A phenylalanine, with a tyrosine about one helical turn away, forms an aromatic patch on the target, a DUF1016 N-terminal domain-containing protein. The binder is a three-helix minibinder of 74 residues. All structures here are computed, and every outcome reflects a prediction rather than a binding measurement.

Target sequence: MKNNETQMSQNNDFDGLVAHIQQTQDVLQNNARLVINRHVTAKAWLTGYYIVEYEQKGADRAKYGEQLLKKLAEKLKDKKTFSYRSLNIYRKFYLTYPA

Starting binder: DEEEEILIEIAFKTFELLRAYDEVIDSEEDDEENEEEEDELYDELLSFFEDFHKKNGDNSSIIRDFIIKYIKNQ

Co-folded model of the target and the binder:
């Protein structure tokens, strides 16, 4: 509580204002970056997890590797996100850090 | 500890590479410069995972746990 404390000098008030605005910008930019990275990371890791789980546990499986990923790319709706190359990256991401 | 901090930094490098790649593949620009950037990022990601597996395979569970926490926003 500071209801009766000293006034800050003009220079300190202005420098404080600048610092608070810059800190607010930095915090919000960092939080936005973390949210975006979290969604991209979740998409990649979980997609890889499900691909690898299918390869390991499927009762009636297509051939692994290139043929599976090409078939998935053909069936999935978002062709940019789930191209063959992207699926290959997601699979390798999960295999690098498996559950 | 210092080793754990290095592994977390590797995880953030992974996240940034994935983000950069996602931005390139989601771009509406379909020119040669964008295709070259996509190819470079694709190769960089594959190389990054290969190098990590060779050098840090035993530490993958630490990074896996950090990734899961990161995904869940915890």
């Amino acid at each position: 509580m500071k209801n009766n404390e000293t006034q800050m000098s003009q220079n300190n008030d202005f420098d404080g204002l600048v610092a608070h605005i810059q800190q607010t910008q930095d915090v919000l930019q960092n939080n936005a970056r973390l949210v975006i990275n979290r969604h991209v990371t979740a998409k990649a890791w979980l997609t890889g997890y499900y691909i690898v789980e299918y390869e390991q546990k499927g009762a009636d499986r297509a051939k692994y590797g290139e043929q599976l990923l090409k078939k998935l790319a053909e069936k999935l709706k978002d062709k940019k996100t789930f191209s063959y190359r992207s699926l290959n990256i997601y699979r390798k991401f999960y295999l690098t850090y498996p559950a | 500890d210092e080793e754990e901090e290095i592994l977390i930094e590797i995880a953030f490098k992974t996240f940034e590479l994935l983000r950069a790649y996602d931005e390139v593949i989601d771009s509406e620009e379909d020119d040669e410069e964008n295709e070259e950037e996509e190819d470079e990022l694709y190769d960089e990601l594959l190389s990054f995972f290969e190098d990590f597996h060779k050098k840090n395979g035993d530490n993958s569970s630490i990074i896996r746990d950090f990734i899961i926490k990161y995904i869940k926003n915890q």

The aromatic pair is the target's F93 and Y97, and nearby lie the nonpolar I89 and W45 and the basic K43, K80, R85 and K92. Each variant is compared with the parent, the best design up to that point. Mutations are always in the binder.

## Variant 1

E to D at position 28 and Y to F at position 70 give a predicted gain. In the loop after helix 1, E28 only grazes the target's K80, whereas the shorter D28 forms a salt bridge with it. On helix 3, F70 retains the tyrosine's packing against target R38 and T41, adding N37 and a backbone hydrogen bond to R38. Either mutation could be responsible, and both pass into the new parent.

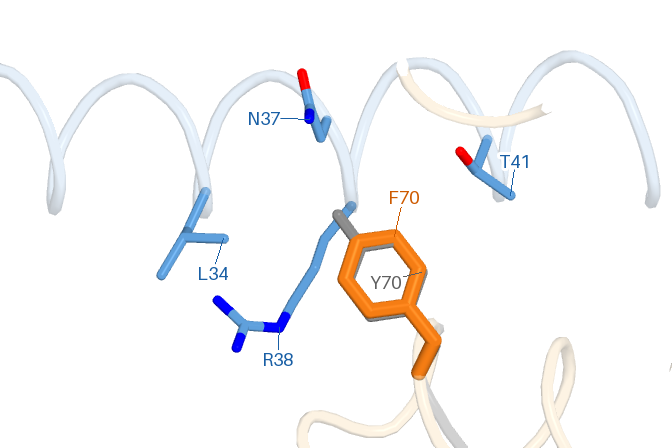
Y to F at position 70 beside target L34, N37, R38 and T41, with the old side chain gray, the new one orange and target residues blue. In every panel, a dashed line is a polar contact in that particular model; some don't hold up in repeat predictions, and the text doesn't count them.

## Variant 2

D to E at position 28, F to L at position 48 and I to M at position 71 bring a large predicted loss. The salt bridge to target K80 disappears, and L48 loses a marginal contact with target Y97. The flexible M71 does not hold the isoleucine's place against target A42 and W45. The parent stays.

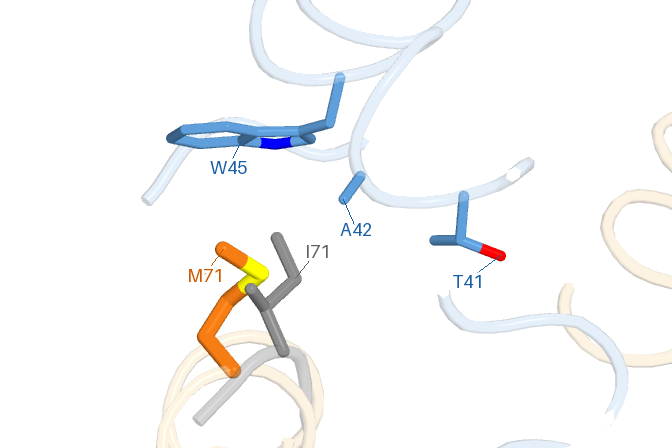
I to M at position 71, with target T41, A42 and W45.

## Variant 3

Y to N at position 42, F to E at position 52 and F to D at position 70 are expected to hurt badly. No reliable complex emerges, and the variant is dropped. In the parent, Y42 rests on target R85 and I89 and hydrogen-bonds to N88, F52 covers T96 and Y97, and F70 lies against N37, R38 and T41. Replacing these rings with polar groups probably removes too much packing.

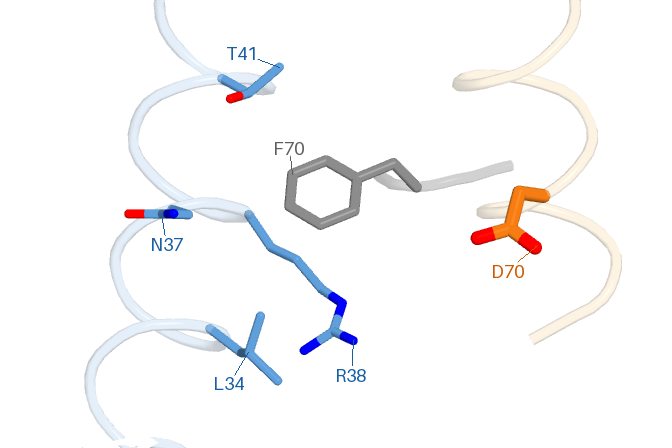
F to D at position 70, overlaid on the parent's pose near target N37, R38 and T41.

## Variant 4

F to I at position 15 and D to E at position 26 are expected to help. On helix 1, I15 contacts target N37 where the phenylalanine met T41. D26 merely brushes target K80, but the longer E26 reaches K43 for a salt bridge. The binder's T14 also gains packing and a hydrogen bond with target Y97, suggesting that the helix settles differently. This variant becomes the parent.

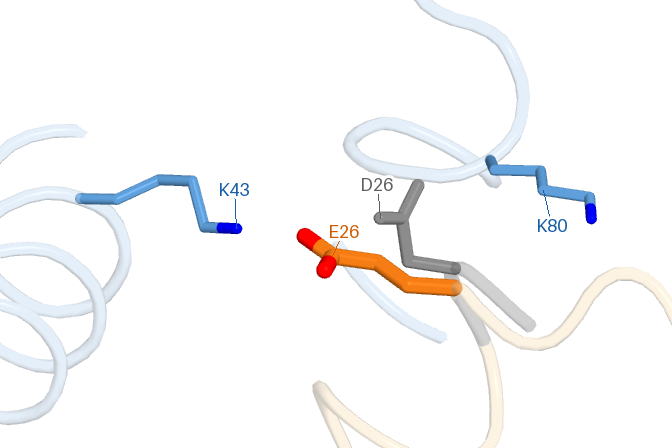
D to E at position 26, with target K43 and K80.

## Variant 5

A large predicted loss follows L to F at position 18 and F to I at position 49. The model cannot place this binder with confidence, and the parent is kept. There, L18 contacts target A44 and F93, while F49 on helix 2 spans K92, F93 and T96. Both mutations reshape the packing around F93, so this variant cannot separate their effects.

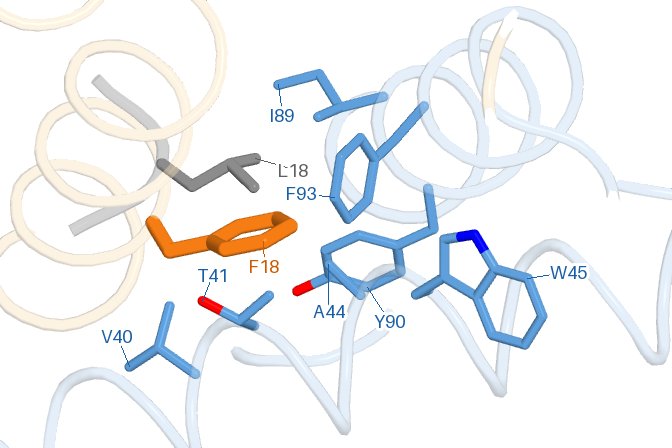
L to F at position 18, overlaid on the parent's pose near target A44, Y90 and F93.

## Variant 6

E to A at position 44 and F to I at position 49 are expected to hurt considerably. Position 44 has no stable target contact in either form. I49 still meets target K92 and F93 but loses T96, and the binder's T14 lets go of Y97. The smaller side chain at 49 is the likelier cause, although position 44 could affect the fold. Neither mutation is kept.

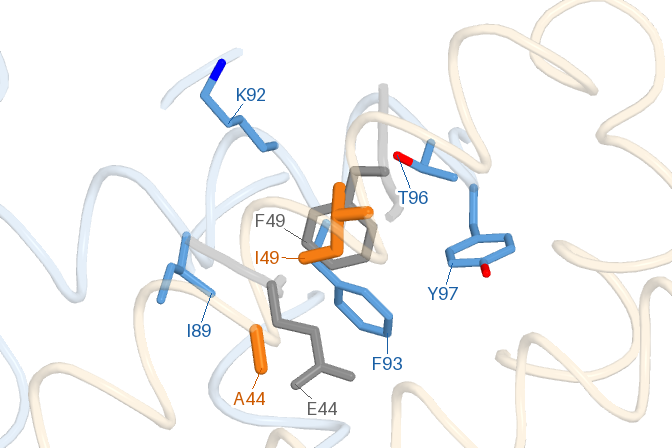
F to I at position 49 and E to A at position 44, with target K92, F93, T96 and Y97.

## Variant 7

I to F at position 15 and F to I at position 49 produce a large predicted loss. F15 returns from target N37 to T41, I49 retains only F93, and the binder's T14 again loses Y97. New salt bridges, from binder E38 to target R85 and binder E50 to target K92, apparently cannot make up for the lost packing. The parent stands.

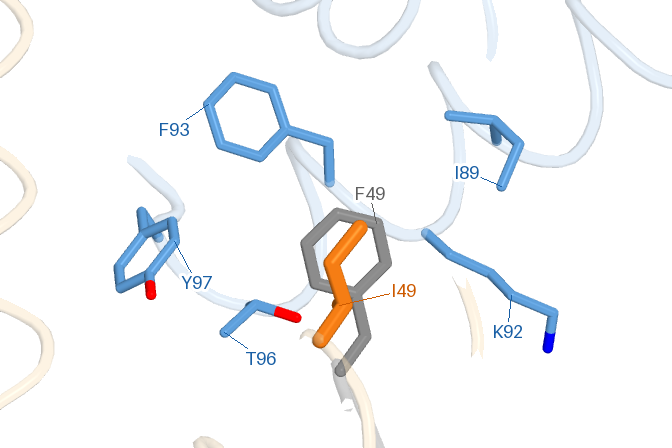
F to I at position 49, with target I89, K92, F93, T96 and Y97.

## Variant 8

S to R at position 60, K to R at position 72 and N to S at position 73 leave the prediction essentially unchanged. R60 hydrogen-bonds to the backbone of target T96, which the serine hardly touches, while position 72 stays off the target. S73 preserves the hydrogen bond to target R38 but not the packing, and the binder's T14 loses Y97. These shifts may cancel, and the parent remains.

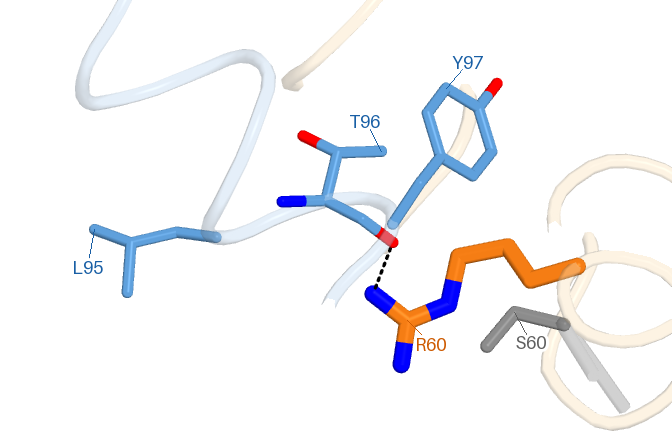
S to R at position 60, with target L95, T96 and Y97.

## Variant 9

I to F at position 15, I to L at position 62 and K to S at position 69 are expected to hurt substantially. F15 again trades target N37 for T41, and the binder's T14 stops packing against Y97. Positions 62 and 69 make no lasting target contact before or after. Suspicion falls on F15, though effects on the binder's fold remain possible. The variant is discarded.

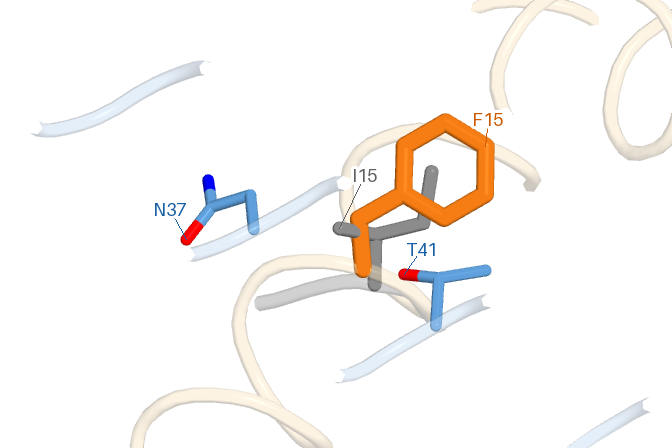
I to F at position 15, with target N37 and T41.

## Variant 10

With T to R at position 14, Y to V at position 21 and I to F at position 71, the predicted loss is large. No dependable pose is found, and the parent is retained. A long, charged arginine may fit poorly where T14 meets target F93 and Y97, and a ring may crowd the place of I71 against T41 and A42. Y21 has only light contact with target R85, S86 and I89.

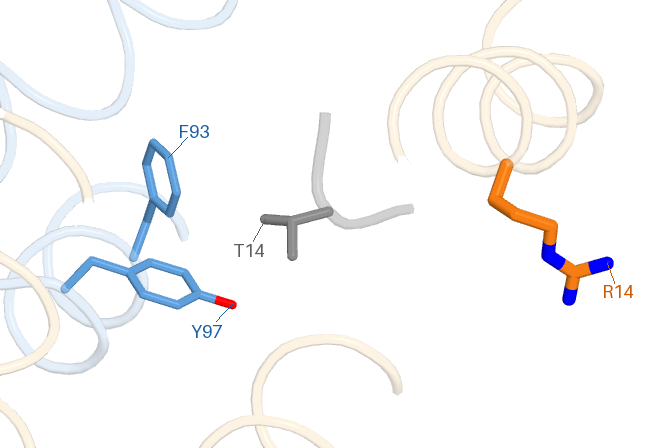
T to R at position 14, overlaid on the parent's pose near target F93 and Y97.

## Variant 11

R to L at position 19, D to W at position 22 and F to L at position 49 cause a steep predicted loss. L19 keeps target N37 but loses I36. W22 picks up I36 and keeps V40, yet cannot form the aspartate's salt bridge with K43. L49 touches target K92, T96 and Y97 but no longer F93. The lost charge pair and ring contact are both plausible causes, and nothing carries forward.

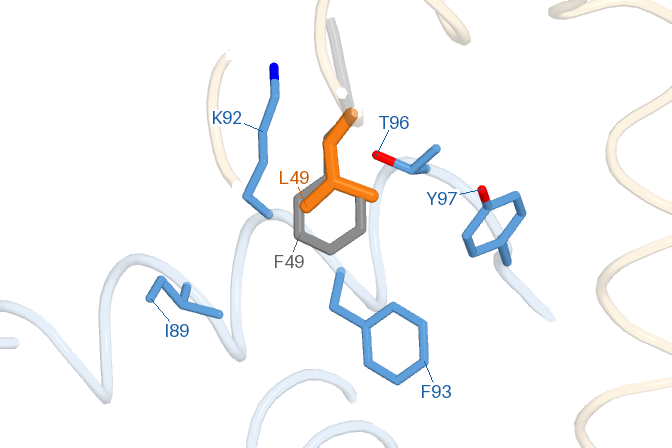
F to L at position 49, with target K92, F93, T96 and Y97.

## Variant 12

I to L at position 15 and F to V at position 70 are expected to hurt markedly. Like phenylalanine, L15 meets target T41 instead of N37, and the binder's R19 also loses N37. V70 only skims target R38, apparently too small to replace a ring spanning N37, R38 and T41. The parent is unchanged.

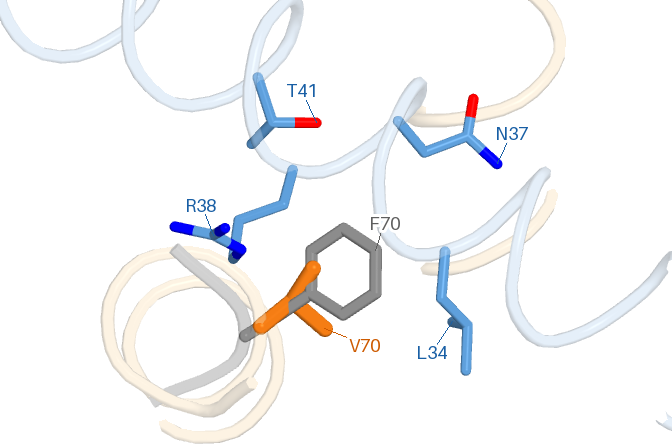
F to V at position 70, with target L34, N37, R38 and T41.

## Variant 13

E to H at position 16 and L to M at position 45 result in a large predicted loss. H16 gives up faint contacts with target R33 and N37, while M45 packs against I89 just as leucine does. These small differences do not explain the outcome. Both mutations are dropped.

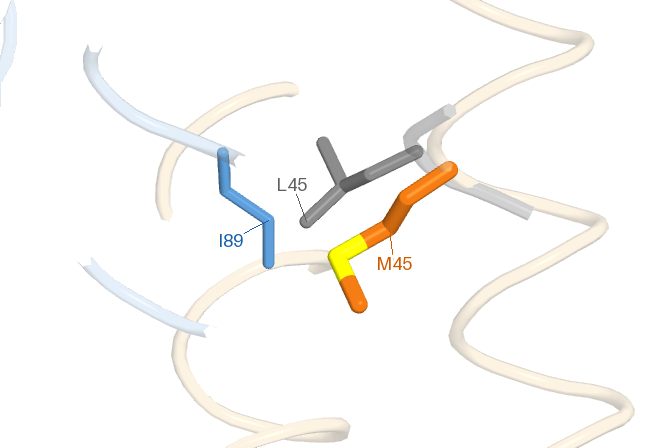
L to M at position 45, with target I89.

## Variant 14

L to F at position 46 and I to E at position 68 are expected to hurt severely. The complex is too uncertain to read, and the parent holds. In it, L46 lies against target I89 and K92, and I68 against W45. A ring at 46 may be too bulky, and a carboxylate is probably a poor partner for the tryptophan's nonpolar face.

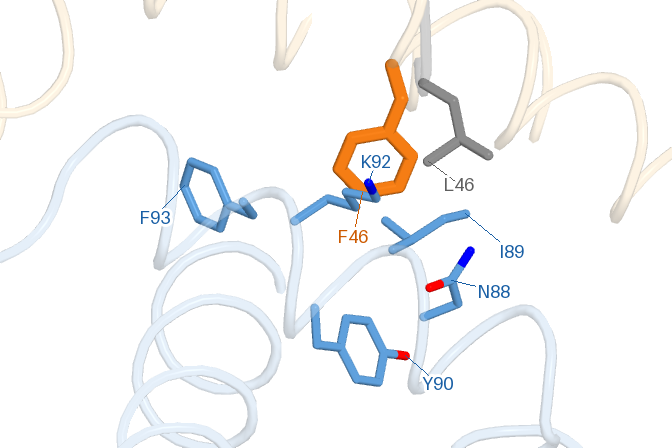
L to F at position 46, overlaid on the parent's pose near target I89, K92 and F93.

## Variant 15

F to Q at position 49 and R to F at position 64 lead to a heavy predicted loss. Without a trustworthy pose, only the parent's contacts offer clues. Glutamine puts a polar amide where F49 meets target F93, and a rigid ring may not follow R64 along target Y97, P98 and A99. The variant is set aside.

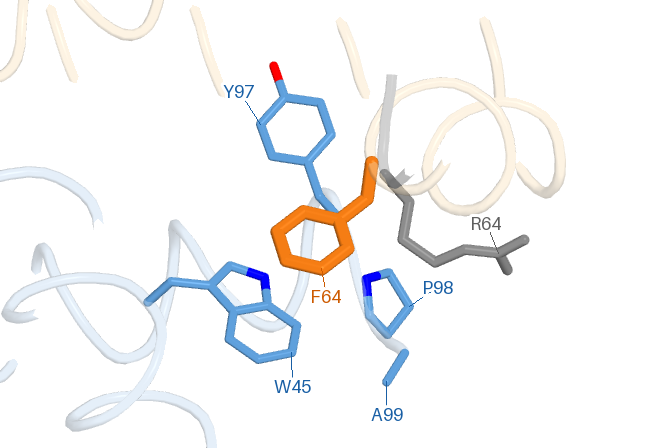
R to F at position 64, overlaid on the parent's pose near target Y97, P98 and A99.

## Variant 16

T to I at position 14, L to F at position 18 and L to E at position 46 yield a predicted gain. I14 still packs against target F93 and Y97, without the hydrogen bond to Y97. F18 adds target Y90 to A44 and F93, while E46 exchanges packing on I89 and K92 for a salt bridge with K92. The binder's F49 now also reaches I89. All three mutations are kept, with credit unresolved. F18 is tolerated here, which suggests that I49 contributes to the loss in variant 5.

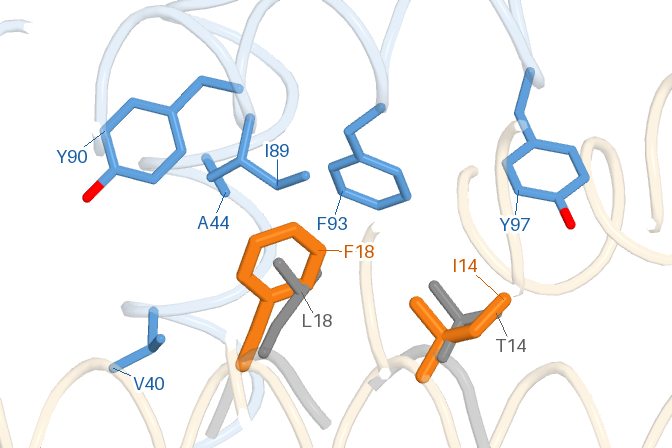
L to F at position 18 and T to I at position 14, with target A44, Y90, F93 and Y97.

## The resulting design

Variant 16 is the best overall, with a confidently modelled interface and a large predicted gain over the start. It carries the mutations of variants 1, 4 and 16. In this model the binder's E26 lacks its salt bridge to target K43 and sits near the like-charged D78.

Final binder: DEEEEILIEIAFKIIELFRAYDEVIESDEDDEENEEEEDELYDELESFFEDFHKKNGDNSSIIRDFIIKFIKNQ

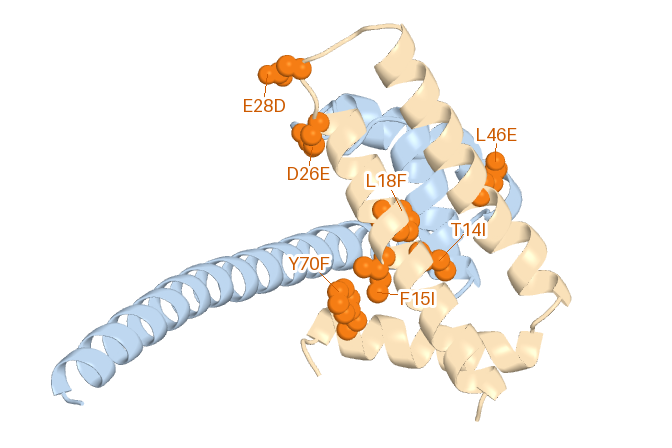
The final complex, with the target pale blue, the binder pale orange and side chains that differ from the start as orange spheres.

## What the predictions favor

The predictions favor nonpolar packing around target F93 and Y97, supplied by the binder's I14, F18, F49, I63 and I67. The case for F49 is strongest, since every variant replacing it shows a large predicted loss, though always alongside other mutations. The best design also uses Y42 and L45 against target I89, isoleucines at 68 and 71 against W45, I15 against N37, and the ring of F70 across N37, R38 and T41.

Around this core, the models favor acidic binder residues facing basic target residues: D22 with K43, D28 with K80, E38 and D39 with R85, and E46 with K92. They argue against shrinking the rings at 49 and 70, placing F or L at 15, or adding charge at the packed positions 14, 52, 68 and 70, although none of these changes is tested alone. Extra salt bridges are not expected to rescue lost packing at the aromatic patch.